Side-chain swaps in a minibinder against YxiS

The target is YxiS from Bacillales, possibly one domain of it: MNSKEMEQIIIERYKQDEDTMILVFAQWCVNHGLDAVELYMRAYPHQVSNGRLLETLALTAPKEEAGDIDDETVLQVLSLFGNEELAFVVSEEIDRRLKNNR

The starting binder has 77 residues: QEEEEEEAEEEEEIIERMLKFLEELMELLGELIPEAEEHPDDDSDLVITLVSVAYQIMNIFPAILRRWMRRFERRRQ

The predicted pose of the binder on its target:
């Protein structure tokens, strides 16, 4: 099996594991004091339920116990694995934070 | 009381799926890294991204697991 085939398998495996991708997003929100439900609803305003998000939020750790999650990492996770709308909302929050610095 | 047990079962299922995912991911990355090193010009940007994402997930998961295990032990007592 060559590296291109291995890369596709890995990408497909990431896409299949929605729980982990949502956890990364949710923990990033916790680390930055952001309301994960509010951001999620901004990205997906037509969805009636966010039950998977709520289940994942229950598993998050306080910022002091969790490791840092780089802004670029959360964007890569969301964009690479098919969550473009959420990635856009996250990028807006990052821009807002940077503008508040200047 | 019964709601707490039901919630604990749902959390356990999510944790188990994440553990299984991480095990599979580590196996796949373990195969990818040597292959990418033999052909370093091929897909280095994507390989770096895949490894970096996995590394960041591995950095946060121990805290998640420790917190869940503390709650699990409390329920057992």
């Amino acid at each position: 099996m060559n590296s291109k085939e291995m890369e596709q398998i890995i990408i497909e495996r990431y896409k299949q594991d929605e729980d982990t991708m949502i956890l990364v997003f949710a923990q990033w929100c916790v680390n930055h004091g952001l309301d994960a439900v509010e951001l999620y609803m901004r990205a997906y305003p037509h969805q009636v339920s966010n039950g998977r998000l709520l289940e994942t939020l229950a598993l998050t750790a306080p910022k002091e116990e969790a490791g840092d999650i780089d802004d670029e990492t959360v964007l890569q996770v969301l964009s690479l694995f098919g969550n473009e709308e959420l990635a856009f909302v996250v990028s807006e929050e990052i821009d807002r934070r940077l503008k508040n610095n200047r | 009381q019964e709601e707490e047990e039901e919630e604990a079962e749902e959390e356990e299922e999510i944790i188990e799926r994440m553990l299984k995912f991480l095990e599979e991911l580590m196996e796949l990355l373990g195969e990818l890294i040597p292959e990418a090193e033999e052909h370093p010009d091929d897909d280095s940007d994507l390989v770096i991204t895949l490894v970096s994402v996995a590394y960041q997930i591995m950095n946060i998961f121990p805290a998640i697991l420790r917190r869940w295990m503390r709650r699990f032990e409390r329920r057992r007592q």

The site on YxiS is mostly helical. It offers nonpolar and aromatic surface at I10, Y14, L23 and L59, with charged residues such as E7, R13, D19, E55 and E65 nearby. The binder lays two helices, joined by a loop, against it. All structures and binding outcomes here are computed predictions, with nothing measured experimentally. Each step makes swaps in the best design so far, called the template, and is compared with it.

1. What happens when I57V and I64L are made together in the binder's second helix? Computed binding goes down sharply. In the template, I57 rests against target T20, and I64 against target L23, L59 and T60. Valine shortens one side chain and leucine moves the branch point of the other. The variant cannot be placed reliably on the target, so contacts offer no explanation, and the starting design remains the template.

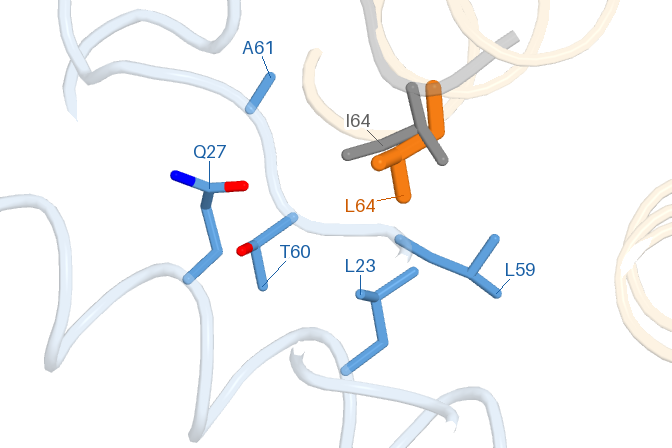
The I64L swap, with the old side chain in gray, the new one in orange, and target L23, Q27, L59, T60 and A61 in blue. The close-ups each come from a single predicted structure, whose polar contacts are dashed; the text goes by what most predictions agree on, which may be fewer bonds.

2. How does I64L fare alongside Q56L, on the same helix? The result is a much poorer predicted binder. Binder Q56, which lies against target T73, loses its polar amide, while position 64 changes shape beside target L23, L59 and T60. No dependable model of this complex emerges, and the effects of the two swaps cannot be separated. Neither is kept.

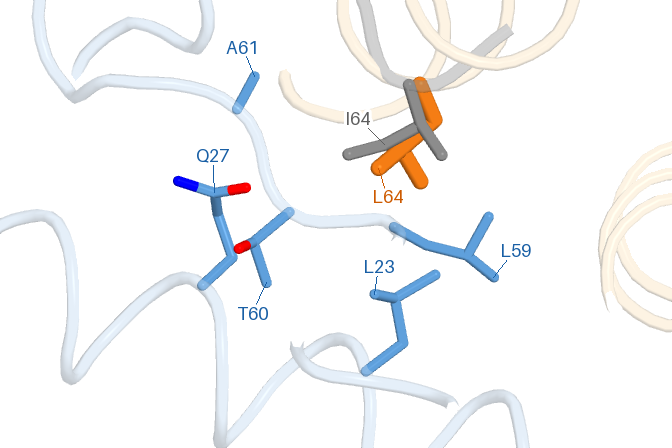
Binder I64L, shown with target L23, Q27, L59, T60 and A61.

3. What do A8L and I14R do in the first helix? The pair is predicted to be helpful. Binder I14 lies against target D19, E55 and L59, a largely acidic setting for a nonpolar side chain, whereas the new arginine forms a salt bridge with E55. Position 8 makes no lasting target contact before or after. Elsewhere, binder L50, I57 and F61 gain contacts with target F81, V24 and L23, respectively, though binder R17 loses its salt bridge to target D19. Charge pairing is a plausible reason for the gain, but neither swap is tested alone. Both enter the template.

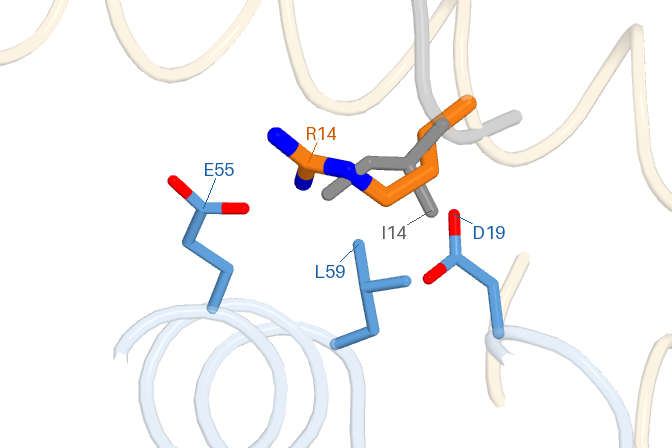
A close-up of I14R with target D19, E55 and L59.

4. Does V53I, in the second helix, change the prediction? Computed binding stays about level. Binder V53 touches target Y14 and V77, and the longer isoleucine keeps both while reaching F81. Meanwhile, binder T49 loses touch with target Q76. The position seems to have room for the extra carbon without profiting from it, and the template keeps valine.

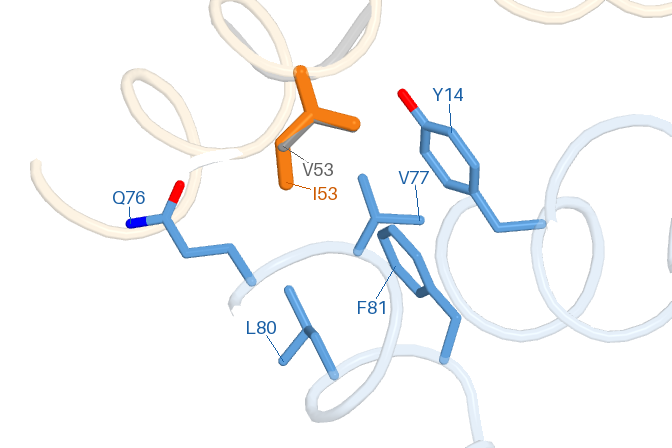
The V53I swap among target Y14, Q76, V77, L80 and F81.

5. What follows from L32V in the first helix and I60Q in the second? This variant is expected to be a weaker binder. Binder L32 spans target S3, M6, E7 and I10, but the shorter valine reaches only M6 and I10. At position 60, glutamine gives up target V24 and Q27, stays against I69, and hydrogen-bonds to the backbone of G67 and D68. The new polar bonds may not repay the lost packing, although either swap could be responsible. Both are dropped.

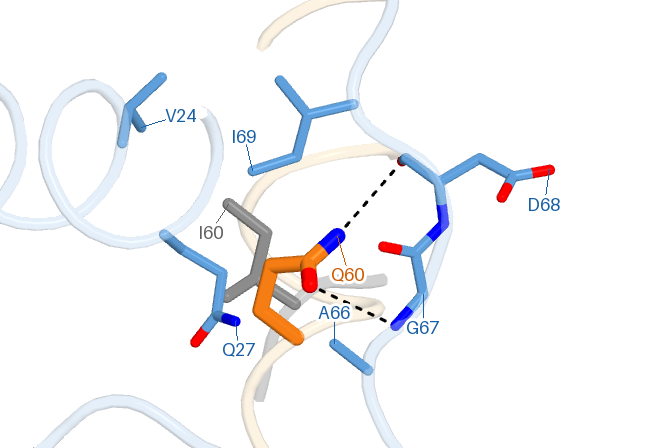
Binder I60Q, drawn with target V24, Q27 and the stretch from A66 to I69.

6. What is the effect of D43R, in the binder's loop? Computed binding goes up. The aspartate forms a salt bridge with target K4 but also sits close to the negative charge of target E7. Arginine does neither and only brushes target S3. Nearby, binder S44 gains a hydrogen bond to target E7, and binder L50 comes into contact with that glutamate as L46 leaves it. Since the arginine itself touches so little, the benefit probably comes from relieving repulsion. D43R joins A8L and I14R in the template.

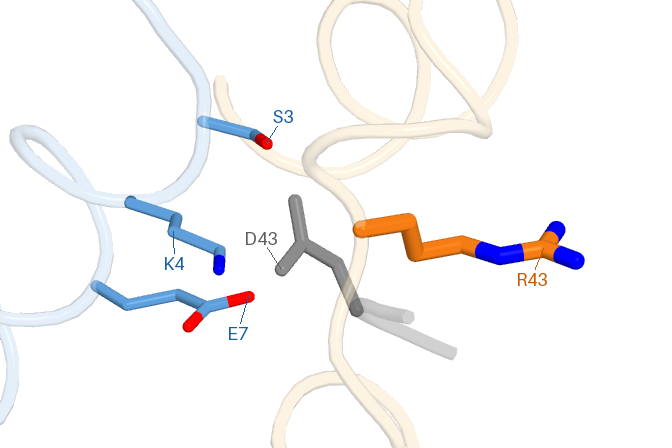
The D43R swap with target S3, K4 and E7.

7. How does the binder respond to F21M and Q56A, one on each helix? Together they are predicted to be harmful. The ring of binder F21 covers target R13, Y14, D17, T20 and M21. Methionine loses T20 and M21, though it adds a backbone hydrogen bond with Y14. Binder Q56 hydrogen-bonds to the backbone of target D70 and leans on T73, while alanine merely grazes T73. Either loss could explain the decline, which occurs despite new salt bridges from binder R17 to target D17 and D19. The template is unchanged.

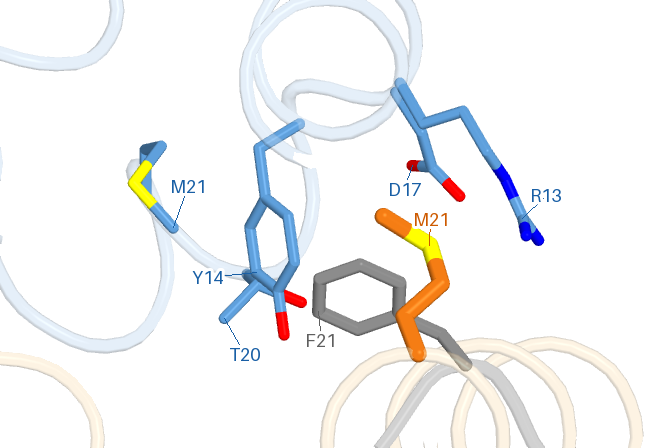
A close view of binder F21M with target R13, Y14, D17, T20 and M21.

8. What about M18L in the first helix, combined with V53I? The design is expected to be a far weaker binder. Binder M18 reaches target D19, T20, L23 and L59, but leucine touches only T20. Isoleucine 53 now meets only target V77, losing Y14. Because V53I alone is predicted to be harmless on an earlier template, suspicion falls on replacing the flexible methionine with a branched side chain, though M18L is not isolated. The pair is discarded.

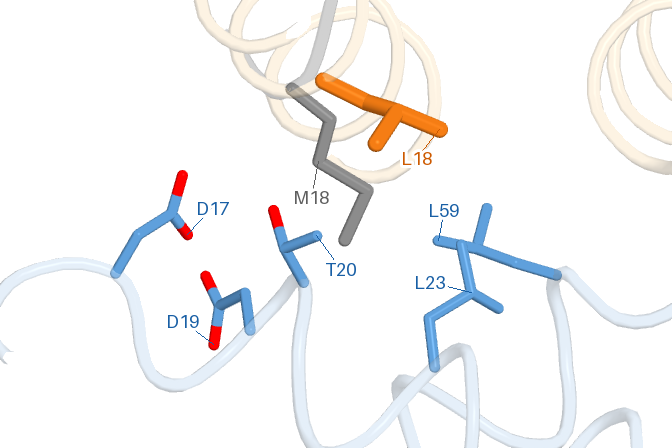
The M18L swap, shown with target D17, D19, T20, L23 and L59.

9. Where do E24R in the first helix and Q56L in the second lead? Computed binding falls steeply. In the template, E24 forms a salt bridge with target R13, so arginine would put like charges together. Leucine at 56 cannot supply glutamine's side-chain hydrogen bond to the backbone of target D70. These are inferences from the old contacts, since the variant's position on the target is uncertain. Neither swap is retained.

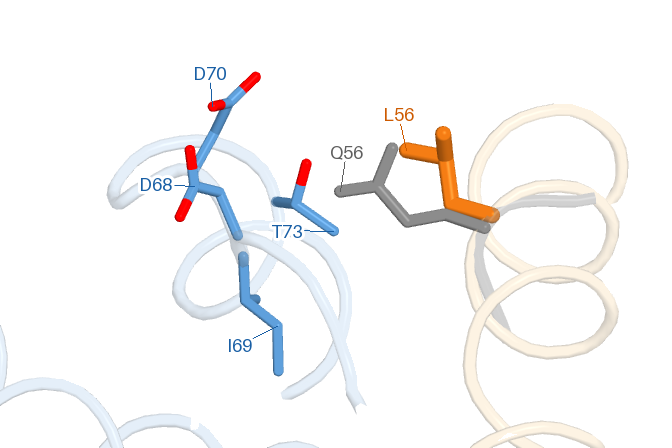
Binder Q56L with target D68, I69, D70 and T73.

10. What does I64L do by itself? It is predicted to be very harmful. Binder I64 sits against target L23 and L59, and leucine keeps both and adds T60. Elsewhere, binder F21 loses target M21, but the contacts do not readily explain so large a drop. Isoleucine branches nearer the backbone, and that shape may fit this patch better. This swap could also account for steps 1 and 2, and I64 stays.

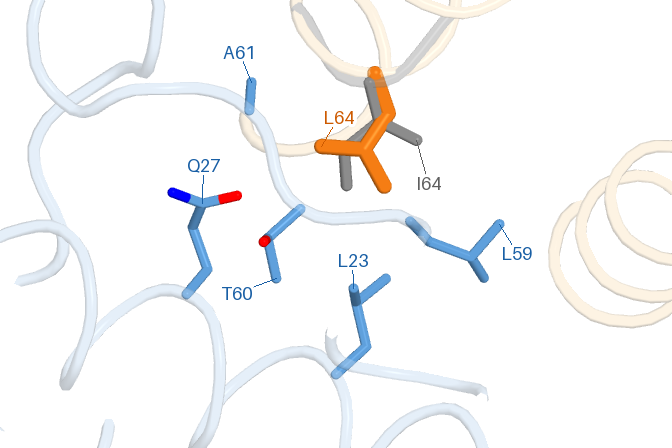
Target L23, Q27, L59, T60 and A61 around the binder's I64L swap.

11. How does F21I play out in the first helix? It gives a far poorer predicted binder. Where phenylalanine lies across target R13, Y14, D17, T20 and M21, isoleucine touches D19 and L23, and the binder shifts on the target. Binder R14 loses its salt bridge with target E55 and moves to A58 and L59. The broad aromatic ring appears to help hold the helix in place, which would also fit the result with methionine in step 7. The template keeps F21.

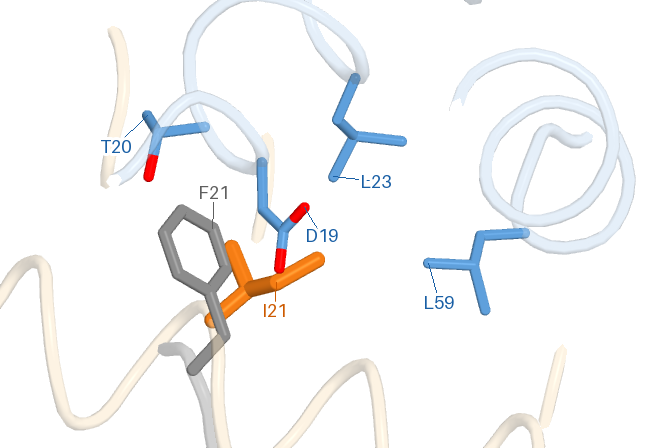
The F21I swap with target D19, T20, L23 and L59, the old binder overlaid on the new pose.

12. What comes of R67Y, late in the second helix? Computed binding goes down by a wide margin. Binder R67 donates a hydrogen bond to the backbone of target A58, whereas tyrosine settles against target A61, P62 and E65. Binder L50 and I57 also lose target F81 and V24, respectively. A long, positive donor probably suits this exposed backbone and the nearby acidic loop better than a ring does, and arginine remains.

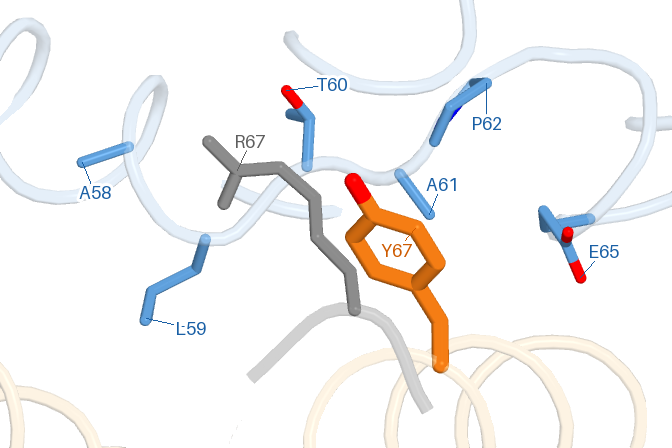
A close-up of R67Y with target A58 through P62, along with E65.

13. What if K20E, in the first helix, accompanies Q56L? The combination is predicted to be strongly harmful. Binder position 20 has no persistent target contact with either side chain. Leucine 56 leaves target D70 and T73 for the nonpolar V24 and I69, forfeiting the hydrogen bond. That loss may matter, as may extra negative charge facing an acidic target, and this step cannot tell them apart. Both swaps are set aside.

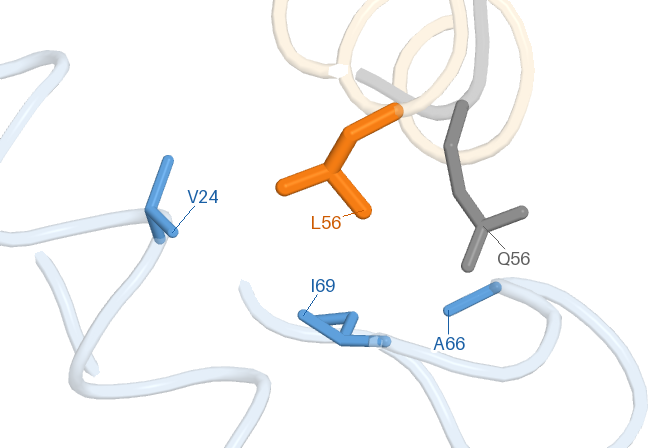
Binder Q56L and target V24, A66 and I69, with the old binder superimposed on the new pose.

14. How does the first helix take L25W? The variant is expected to be a much weaker binder. Binder L25 nestles against target Y14, but tryptophan finds no stable contact with the target. Binder M18, F21 and E35 also lose target L59, M21 and M6, respectively. The large ring probably cannot fit the leucine's space and unsettles the packing along the helix. L25 is retained.

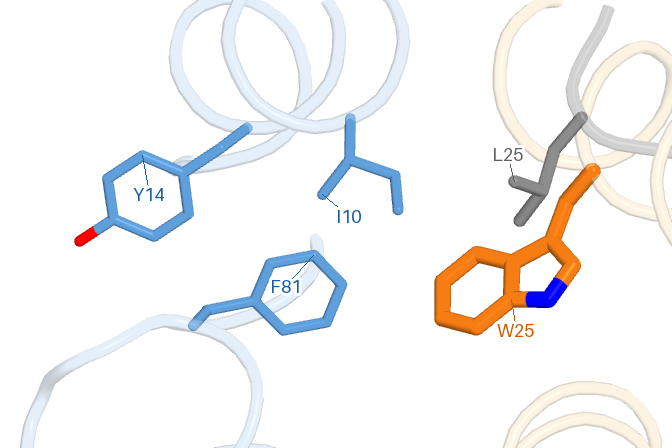
The L25W swap, drawn with target I10, Y14 and F81.

15. What results from pairing the loop swap D42R with I64L? Computed binding drops a long way. Binder D42 only skims target S3 and K4, and arginine makes no consistent contact. Leucine 64 keeps target L23 but exchanges L59 for T60. Given step 10, I64L could be enough to explain the loss, so the effect of D42R alone is unknown. The template stands.

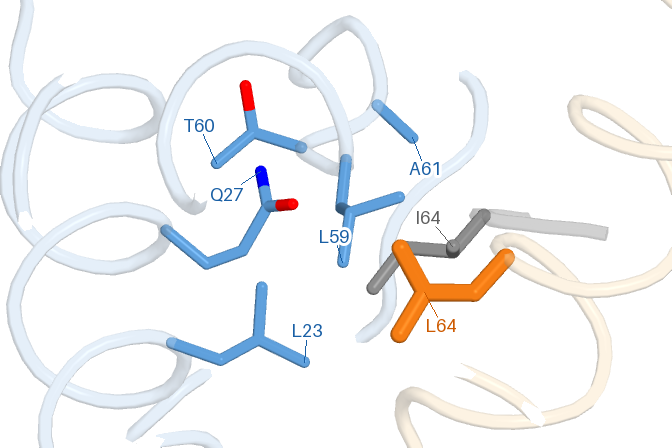
A close view of I64L with target L23, Q27, L59, T60 and A61.

16. How do K20E and F21I behave together in the first helix? They make a much poorer predicted binder. K20 has no regular target partner in the template, whereas replacing F21 removes the ring that lies over target Y14 and its neighbours. The new complex is too uncertain for its contacts to be read. The outcome agrees with F21I alone and says little about K20E, and neither is carried forward.

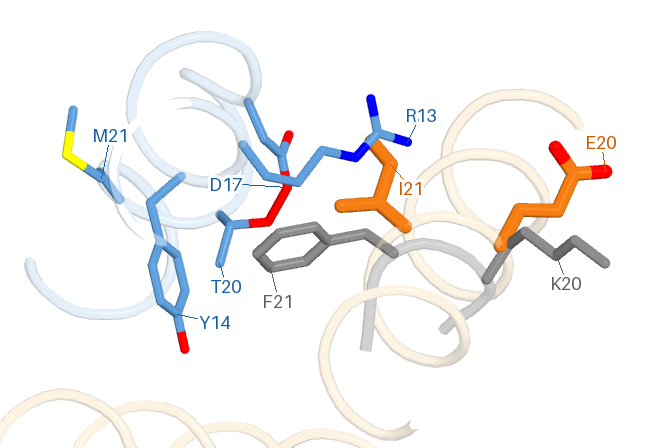
Binder F21I and K20E, shown with target R13, Y14, D17, T20 and M21.

The best design carries A8L, I14R and D43R, and is a far better predicted binder than the start: QEEEEEELEEEEERIERMLKFLEELMELLGELIPEAEEHPDDRSDLVITLVSVAYQIMNIFPAILRRWMRRFERRRQ

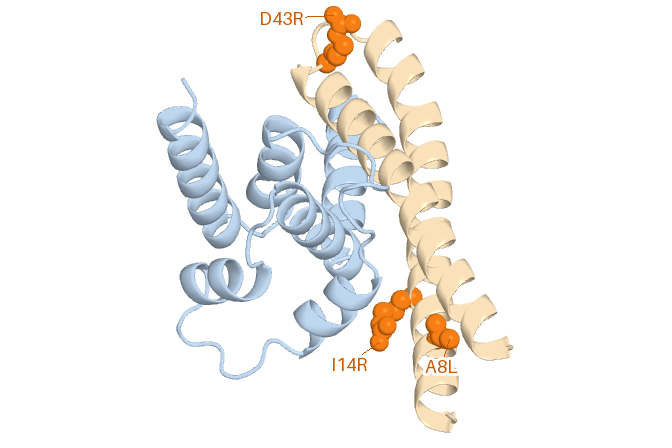
The whole final complex, with the target in pale blue, the binder in pale orange, and the side chains that differ from the start as orange spheres.

The predictions favor a nonpolar core shared by both binder helices. On the first, that means an aromatic F21 over target Y14 and T20, a flexible M18 reaching target L23 and L59, and leucines at 25 and 32 beside target Y14 and I10. On the second, L50, V53, I57, I60 and I64 continue the nonpolar face. Position 53 tolerates isoleucine as a lone swap, while position 64 strongly prefers isoleucine to leucine.

Around that core, the predictions favor polar groups matched to the target: binder R14 with target E55, binder E24 with target R13, binder R70 with target E65, and binder Q56 and R67 hydrogen-bonding to target backbone. They also favor arginine over aspartate at binder position 43, near target E7. Support for positions 14, 18, 24, 32, 56, 57 and 60 comes from paired swaps, and for 50 and 70 from modelled contacts alone. The clearest changes to avoid, each predicted to be very harmful by itself, are F21I, L25W, I64L and R67Y.